# Shaping a nanobody against a Roadblock/LAMTOR2 domain

The target is a Roadblock/LAMTOR2 domain-containing protein from the bacterium Sorangium, and the sequence used here may cover just one domain. Its binding site is largely helical, with leucines, alanines and glycine alongside polar loops and several charged side chains.

Target sequence: MKPQQAPTDVPRDAVGRCLEEAAQGSGVRAVALAGEQGTLLGGAGGEEDLALLAALGAGCADRIAGYAELDELVDVVSGGDDFYATRLTVCDRTFYLASIGARIPRQHKVAAELGKILAPVLSA

Starting nanobody: QLQLVESGGGLVQAGGSMRLSCAASGTVSNVLMGWHRQAPGKQRELVAKILLTHTIYDDSVKGRFTISRDNTKNTVYLQMNSLKVEDTAVYYCAAIPFGPDYSRYWGQGTQVTVSS

Modelled complex:
Amino acid sequence: MKPQQAPTDVPRDAVGRCLEEAAQGSGVRAVALAGEQGTLLGGAGGEEDLALLAALGAGCADRIAGYAELDELVDVVSGGDDFYATRLTVCDRTFYLASIGARIPRQHKVAAELGKILAPVLSA
Amino acid sequence: QLQLVESGGGLVQAGGSMRLSCAASGTVSNVLMGWHRQAPGKQRELVAKILLTHTIYDDSVKGRFTISRDNTKNTVYLQMNSLKVEDTAVYYCAAIPFGPDYSRYWGQGTQVTVSS
């Protein structure tokens, strides 16, 4: 009997290291990259729930108003600290970048570096 | 497009218990799901919501109601214990699937009637 294999996953460790490097010296306590549907693709941070952070990044970034349904969950993940979410385009696909404490600096550079990491998986 | 199918409502005596179910059909991934209720003459109000493993409850139901999600299905449950007459309402399942077009979906509602 052959075991069923999952599809090739996003290289989460490489994404996490990229985001950790971008966050150095910035005041960011945690950061997560989310796919279009909120799936955690990688992140960095000590004790924070990165899966929740990623999901909230996708749920909050494109909203002009109406975060009310998510406000309590944002408080849960951030512990009352500042929460940031933004849309990124990488390899012509939509991703979301969420962070706690501060906004990730130089996001166009981060998107370019993520493109190098993700291109082999996205082109497959 | 997401479709929600609720079940489990009906008549129950005060102090009793009831379990509501809401099955989501269609393509979903991360989704904020929850229950709202609307009593006659009142605004629809949140009862409970769940995202991943995290739950939020309205203060009026804390300790009595439990929202849970079947990890293998897009199905959420509302276990309602120690029911009171003031819990009488139409209960609606709600879902907000995450993605570029944030949309809220509602079920048709199920009546819960708590008799004294």
């Amino acid at each position: 009997m052959k075991p069923q294999q999952a599809p090739t996953d996003v290289p989460r460790d490489a994404v996490g290291r990229c985001l950790e490097e971008a966050a150095q010296g910035s005041g960011v306590r945690a950061v997560a990259l989310a796919g279009e549907q909120g799936t955690l693709l990688g992140g960095a941070g000590g004790e924070e729930d990165l899966a929740l952070l990623a999901a909230l990044g996708a749920g909050c970034a494109d909203r002009i108003a109406g975060y009310a349904e998510l406000d309590e969950l944002v408080d849960v993940v951030s512990g009352g600290d500042d929460f940031y979410a933004t849309r990124l385009t990488v390899c012509d696909r939509t991703f979301y970048l969420a962070s706690i404490g501060a906004r990730i600096p130089r996001q166009h550079k981060v998107a370019a570096e993520l493109g190098k990491i993700l291109a082999p998986v996205l082109s497959a | 497009q997401l479709q929600l199918v609720e079940s489990g409502g009906g008549l129950v005596q005060a102090g009793g218990s009831m379990r509501l179910s809401c099955a989501a059909s269609g393509t979903v991934s991360n989704v904020l799901m929850g229950w709202h209720r609307q009593a006659p003459g009142k605004q629809r109000e949140l009862v409970a919501k769940i995202l991943l493993t995290h739950t939020i409850y309205d203060d009026s139901v804390k300790g009595r109601f439990t929202i849970s999600r079947d990890n293998t299905k897009n199905t959420v449950y509302l276990q309602m214990n120690s029911l009171k007459v003031e819990d009488t309402a139409v209960y609606y399942c709600a879902a907000i699937p995450f993605g570029p077009d944030y949309s809220r979906y509602w079920g048709q509602g199920t009546q819960v009637t708590v008799s004294s």

All structures and outcomes here are computed, not measured. Each design makes replacements in the template, the best nanobody so far, within its binding loops CDR1, CDR2 and CDR3.

## The loops over the target's helices

What does L32E+F98H do, given that binder Leu32 rests against target Glu69 and Leu70, and binder Phe98 against target Ala55, Gly59 and Leu70? The modelled interface deteriorates sharply, and no reliable pose emerges. A new negative charge near Glu69 and the loss of hydrophobic packing could both contribute.

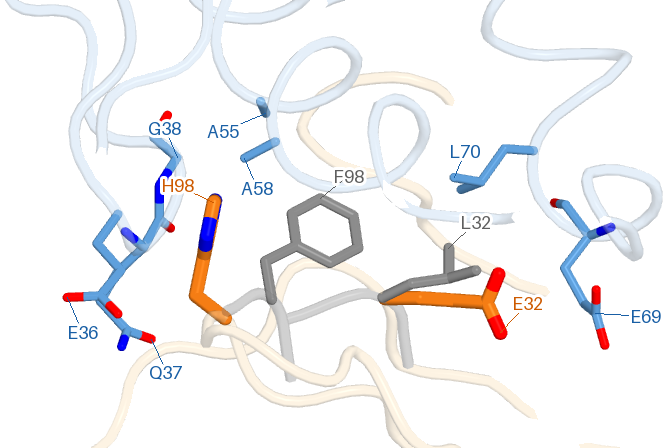
L32E+F98H laid onto the template's pose near target Ala55, Glu69 and Leu70, with old side chains gray, new ones orange and target residues blue. Throughout, dashed lines are the polar contacts of just the one model drawn; the discussion ignores those that don't recur across predictions.

How about S29Y+F98H, which pairs the same Phe98 replacement with a change to binder Ser29, a hydrogen-bond partner of target Gln37? This design ranks lower. Tyr29 makes no lasting contact, while His98 lies against target Gln37 and Ala58 and hydrogen-bonds to the backbone of Gln37 and Gly59. Those bonds may not repay the lost phenylalanine packing, though either replacement could be responsible.

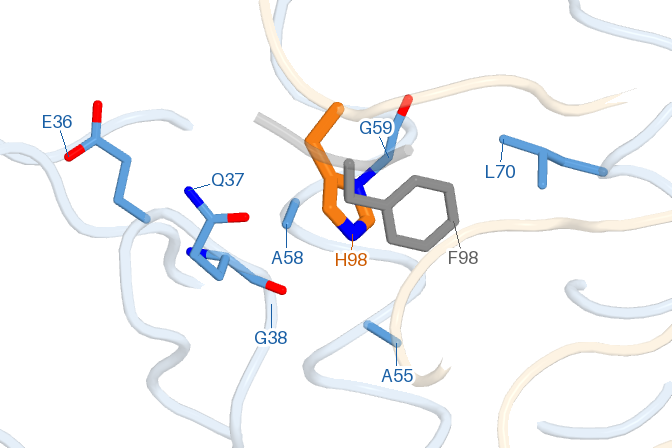
F98H among target Gln37, Ala58 and Gly59.

Binder Leu52 touches target Ala51 and Leu52, so what happens with its isomer, in L52I? Predicted affinity decreases. Isoleucine keeps only the Ala51 contact, probably because a side chain that branches nearer the backbone reaches the target leucine less easily.

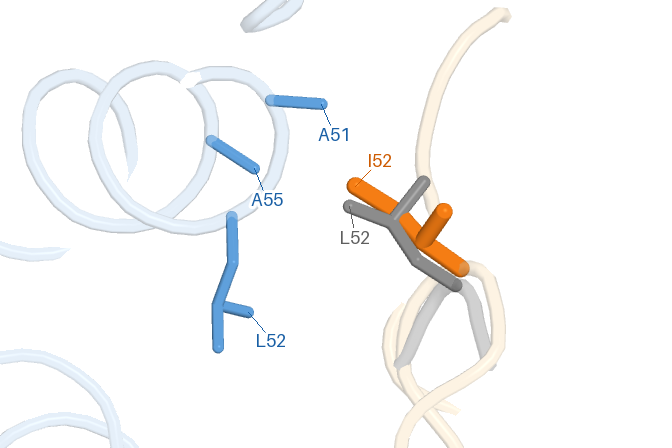
L52I beside target Ala51, Leu52 and Ala55.

What if F98G removes the ring that covers target Ala55, Gly59 and Leu70? The replacement is predicted to impair binding. Gly98 only grazes target Ala58 and Gly59, and binder Asn30 loses its bond to the target Gln37 backbone. Gains elsewhere, including a backbone hydrogen bond between binder Gly99 and target Ala58, apparently cannot make up the difference.

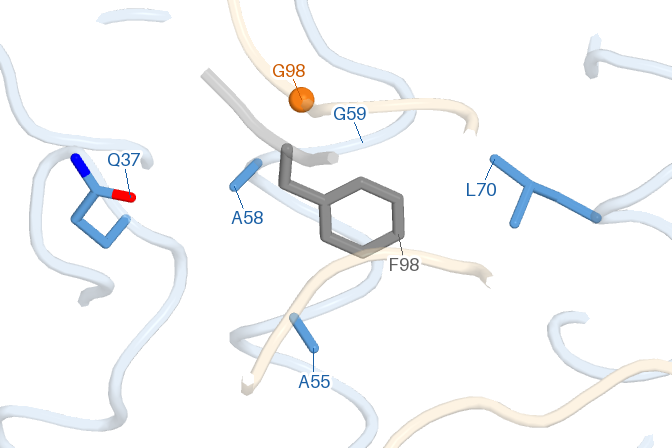
F98G facing target Ala55, Ala58, Gly59 and Leu70.

Binder Leu51 sits among target Leu52, Leu56 and Leu73: how does L51W fare there? It ranks far lower, and the nanobody cannot be placed with confidence. Tryptophan is hydrophobic too, but its broad, rigid rings are probably too large for this leucine cluster.

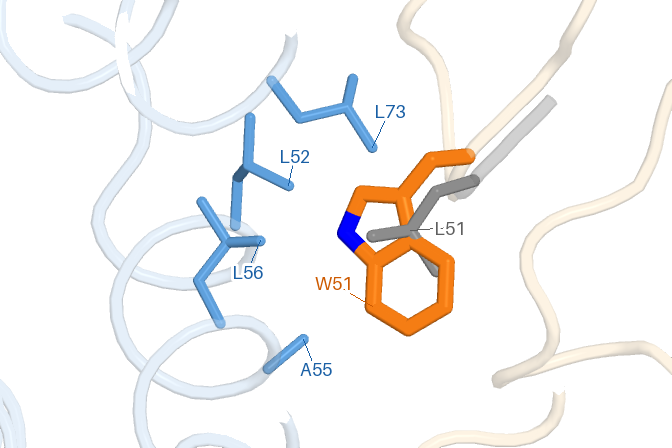
L51W with target Leu52, Ala55, Leu56 and Leu73.

What comes of L32R, which puts a positive charge where leucine meets target Glu69 and Leu70? Predicted affinity decreases steeply, with no dependable pose to inspect. A salt bridge to Glu69 is conceivable, but the result suggests that this position needs compact, nonpolar packing.

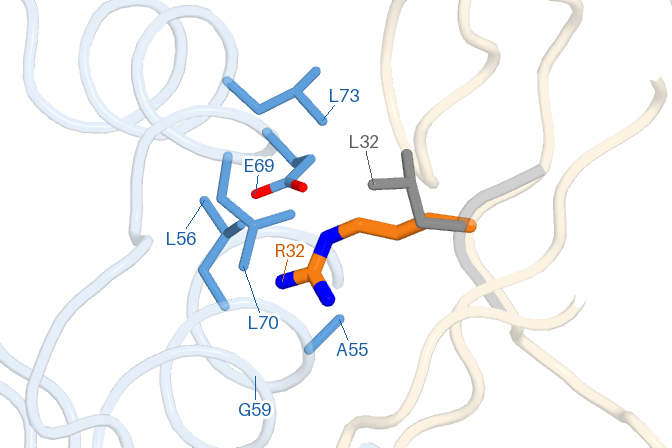
L32R laid onto the template's pose near target Glu69, Leu70 and Leu73.

## Around the target's Glu36 to Thr39 loop

Binder Asn30 hydrogen-bonds to the backbone of target Gln37 and Gly38, while binder Phe98 covers the patch around target Gly59. How does N30V+F98Q compare? It is predicted to be severely damaging, and the binding geometry becomes uncertain. Valine cannot make asparagine's side-chain hydrogen bonds, and glutamine offers no aromatic face, so both replacements may carry a cost.

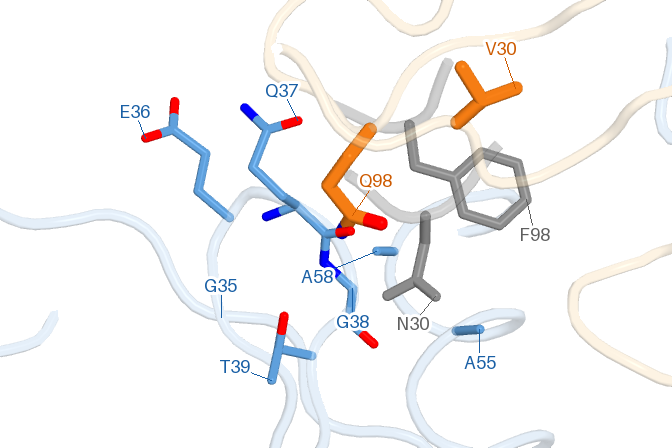
N30V+F98Q laid onto the template's pose near target Gln37, Gly38, Ala55 and Ala58.

What follows from L51F+P100R, which changes both the leucine in the target's leucine cluster and the proline against target Glu36? The design ranks far below the template and yields no trustworthy pose. Crowding at binder position 51 would agree with the tryptophan result, but losing proline's hold on the CDR3 backbone may also matter.

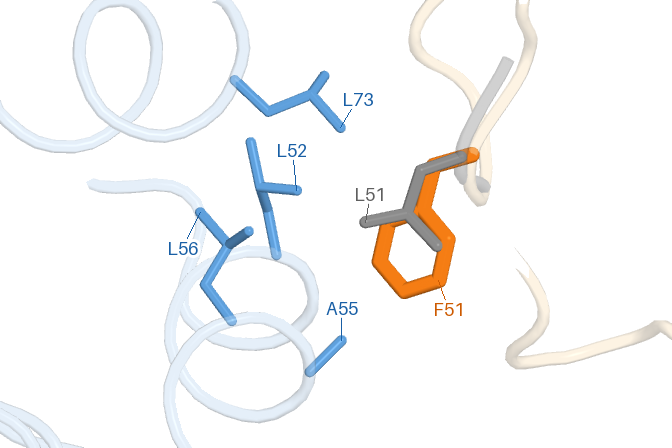
L51F with target Leu52, Ala55, Leu56 and Leu73.

What is the effect of S29Q, a longer polar side chain in place of the serine bonded to target Gln37? It is predicted to be tolerated, ranking about level, and the starting nanobody remains the template. Gln29 merely brushes Gln37, which suggests that the original hydrogen bond contributes little.

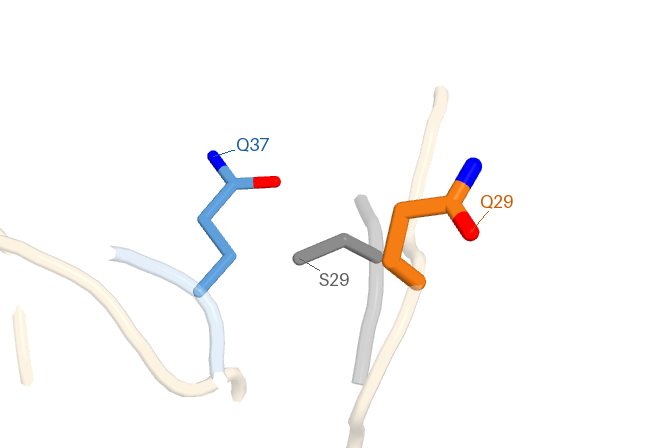
S29Q next to target Gln37.

And S29T+Y102F, which alters that same Gln37 partner and removes the hydroxyl from binder Tyr102, a neighbor of target Arg63? The modelled interface improves, and this design becomes the template. Thr29 keeps the hydrogen bond, Phe102 spreads across target Gly59, Arg63 and Gly66, and binder Phe98 gains contact with target Gln37. The less polar ring may settle more fully onto the surface, although the two replacements are not tested separately.

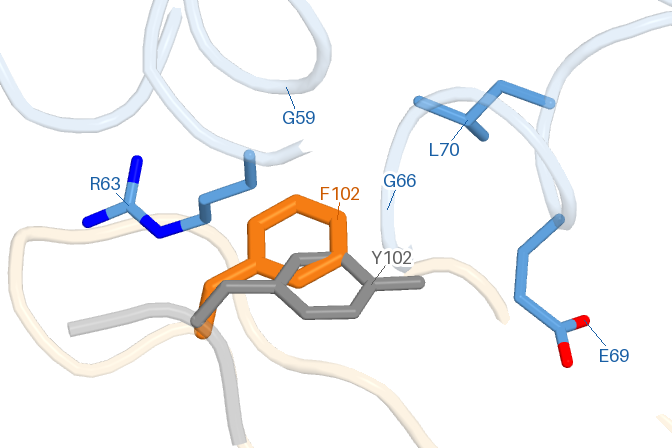
Y102F among target Gly59, Arg63 and Gly66.

## Along the target's Glu69 helix and its surroundings

What happens when N30I+I56L replaces both the asparagine bonded to the target's Gln37 and Gly38 backbone and the isoleucine lying on target Glu72 and Leu73? Predicted affinity falls a long way, and no convincing pose is found. As with valine earlier, binder position 30 loses its hydrogen-bonding side chain. That is a plausible cause, but the altered branching at position 56 cannot be excluded.

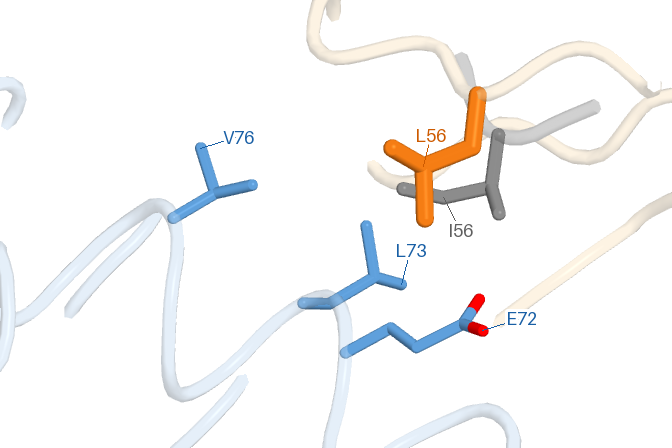
I56L beside target Glu72, Leu73 and Val76.

Binder Val28 has no consistent target contact, and binder Ile96 leans on target Glu69. Where does V28I+I96L rank? It ranks higher, and both replacements are carried forward. Ile28 still has no regular partner, and Leu96 only skims Glu69. Elsewhere, binder Asn30 trades its backbone partners for a hydrogen bond to target Thr39, binder Thr29 releases target Gln37, and binder Leu51 gains packing around target Ala55. The benefit may therefore come indirectly, from a small shift in how the loops sit.

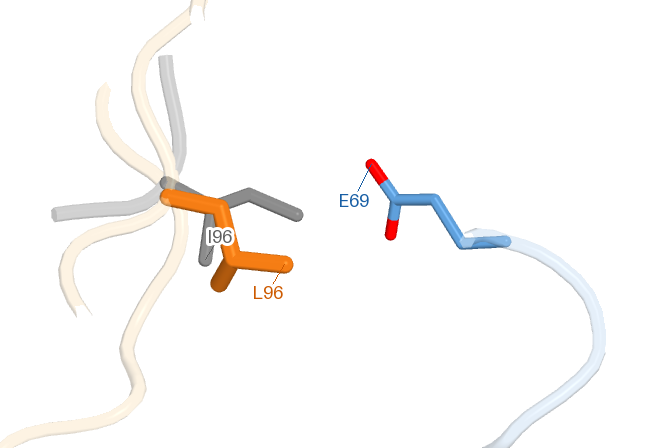
I96L next to target Glu69.

How do the positive charges of I56R+L96K fare, replacing the isoleucine on target Glu72 and Leu73 and the leucine near target Glu69? The pair is predicted to impair binding greatly. Lys96 does form a salt bridge with Glu69, but Arg56 touches only Glu72 and gives up Leu73. Lost hydrophobic contact and the cost of stripping water from charged groups may outweigh the new ion pair.

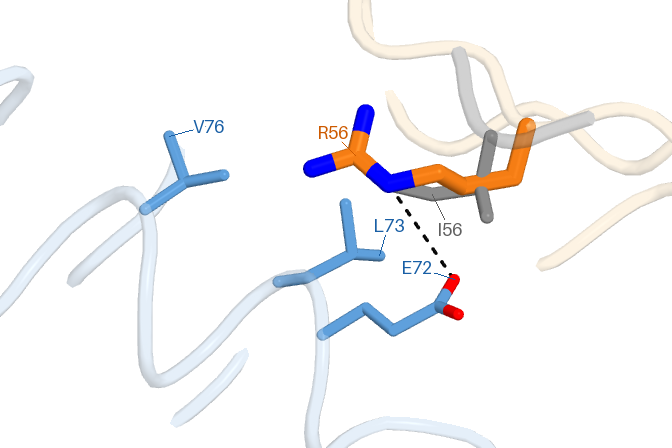
I56R beside target Glu72, Leu73 and Val76.

What about L96F+F102Y, which enlarges the leucine skimming target Glu69 and returns a hydroxyl to the ring on target Gly59 and Arg63? The modelled interface deteriorates. Phe96 still makes only glancing contact with Glu69, while Tyr102 meets target Asp62 and Arg63 and leaves Gly59. This fits a preference for phenylalanine at binder position 102, without isolating it.

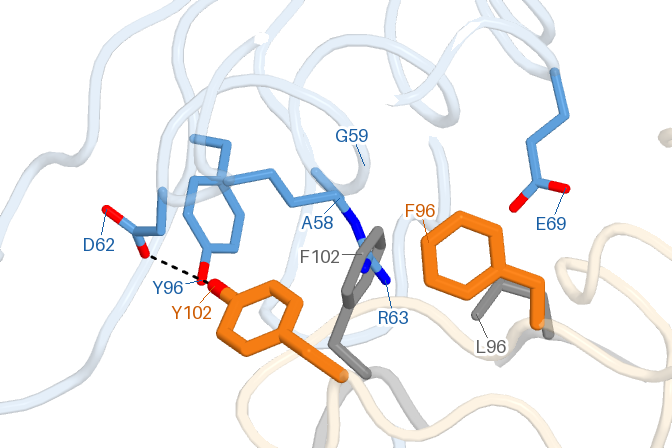
L96F+F102Y with target Gly59, Asp62, Arg63 and Glu69.

In the template, binder Leu32 touches target Glu69, and binder Phe102 touches target Gly59 and Arg63. What does L32I+F102W bring? It ranks much lower. Ile32 shifts to target Leu70 and Leu73, while Trp102 leaves Arg63, lies against target Gly59, Tyr67 and Leu70, and makes a backbone hydrogen bond to Tyr67. These reasonable-looking contacts do not explain so large a drop.

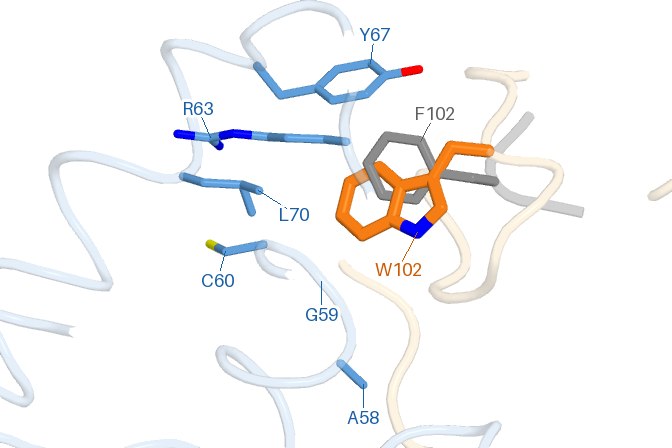
F102W among target Gly59, Arg63, Tyr67 and Leu70.

Binder Pro97 sits in CDR3 with no stable target contact, so what does P97V do? It is predicted to be advantageous and joins the template. Val97 has no stable partner either, so direct contacts do not account for the gain. Releasing proline's backbone constraint may help the nearby aromatic residues settle.

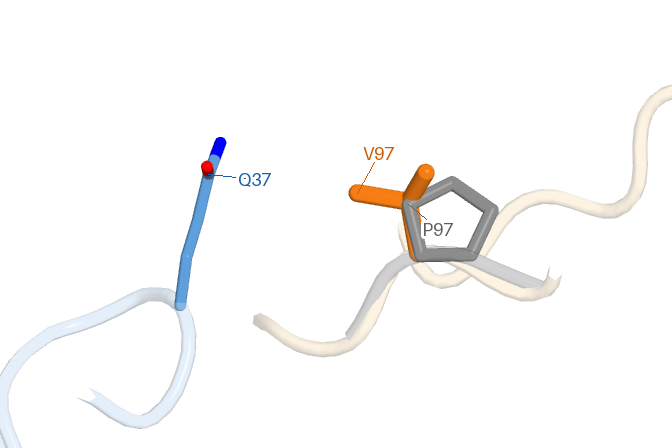
P97V shown with target Gln37.

## The interface as a whole

The best design overall carries V28I+S29T+I96L+P97V+Y102F. It ranks far higher than the starting nanobody, and its interface is predicted with confidence.

Final nanobody: QLQLVESGGGLVQAGGSMRLSCAASGTITNVLMGWHRQAPGKQRELVAKILLTHTIYDDSVKGRFTISRDNTKNTVYLQMNSLKVEDTAVYYCAALVFGPDFSRYWGQGTQVTVSS

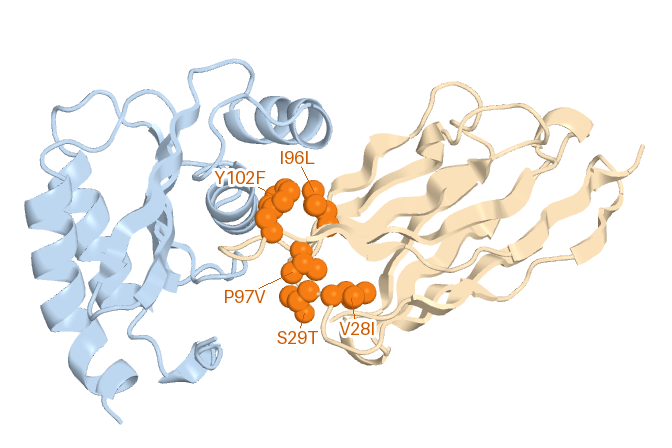
The final complex, with the target pale blue, the binder pale orange and the side chains that differ from the start as orange spheres.

The predictions favor a closely fitted hydrophobic center. Binder Leu51 lies among target Leu52, Ala55, Leu56 and Leu73, flanked by binder Leu52 on target Ala51 and Leu52, and binder Ile56 on target Glu72 and Leu73. Phenylalanines at binder positions 98 and 102 cover the surface around target Gly59, where the missing side chain plausibly leaves room for rings. Leucines at binder positions 32 and 96 meet target Glu69 and Tyr67, respectively.

Around that center, the favored designs keep a hydrogen-bonding Asn30 by the target's Gly38 and Thr39, and Pro100 against target Glu36. Binder Lys49 and Arg104 form salt bridges with target Glu72 and Glu69, and binder His54 hydrogen-bonds to target Asp49, although these three are never varied. Binder position 29 accepts several polar side chains, and position 97 does better with valine than proline.

The predictions argue against charge at binder position 32, aromatic bulk at 51, isoleucine at 52 and loss of the phenylalanine at 98. Paired replacements also cast doubt, less conclusively, on nonpolar residues at 30 and positive charges at 56 and 96. Even beside this target's glutamates, the models prefer nonpolar side chains of matching shape to added charge.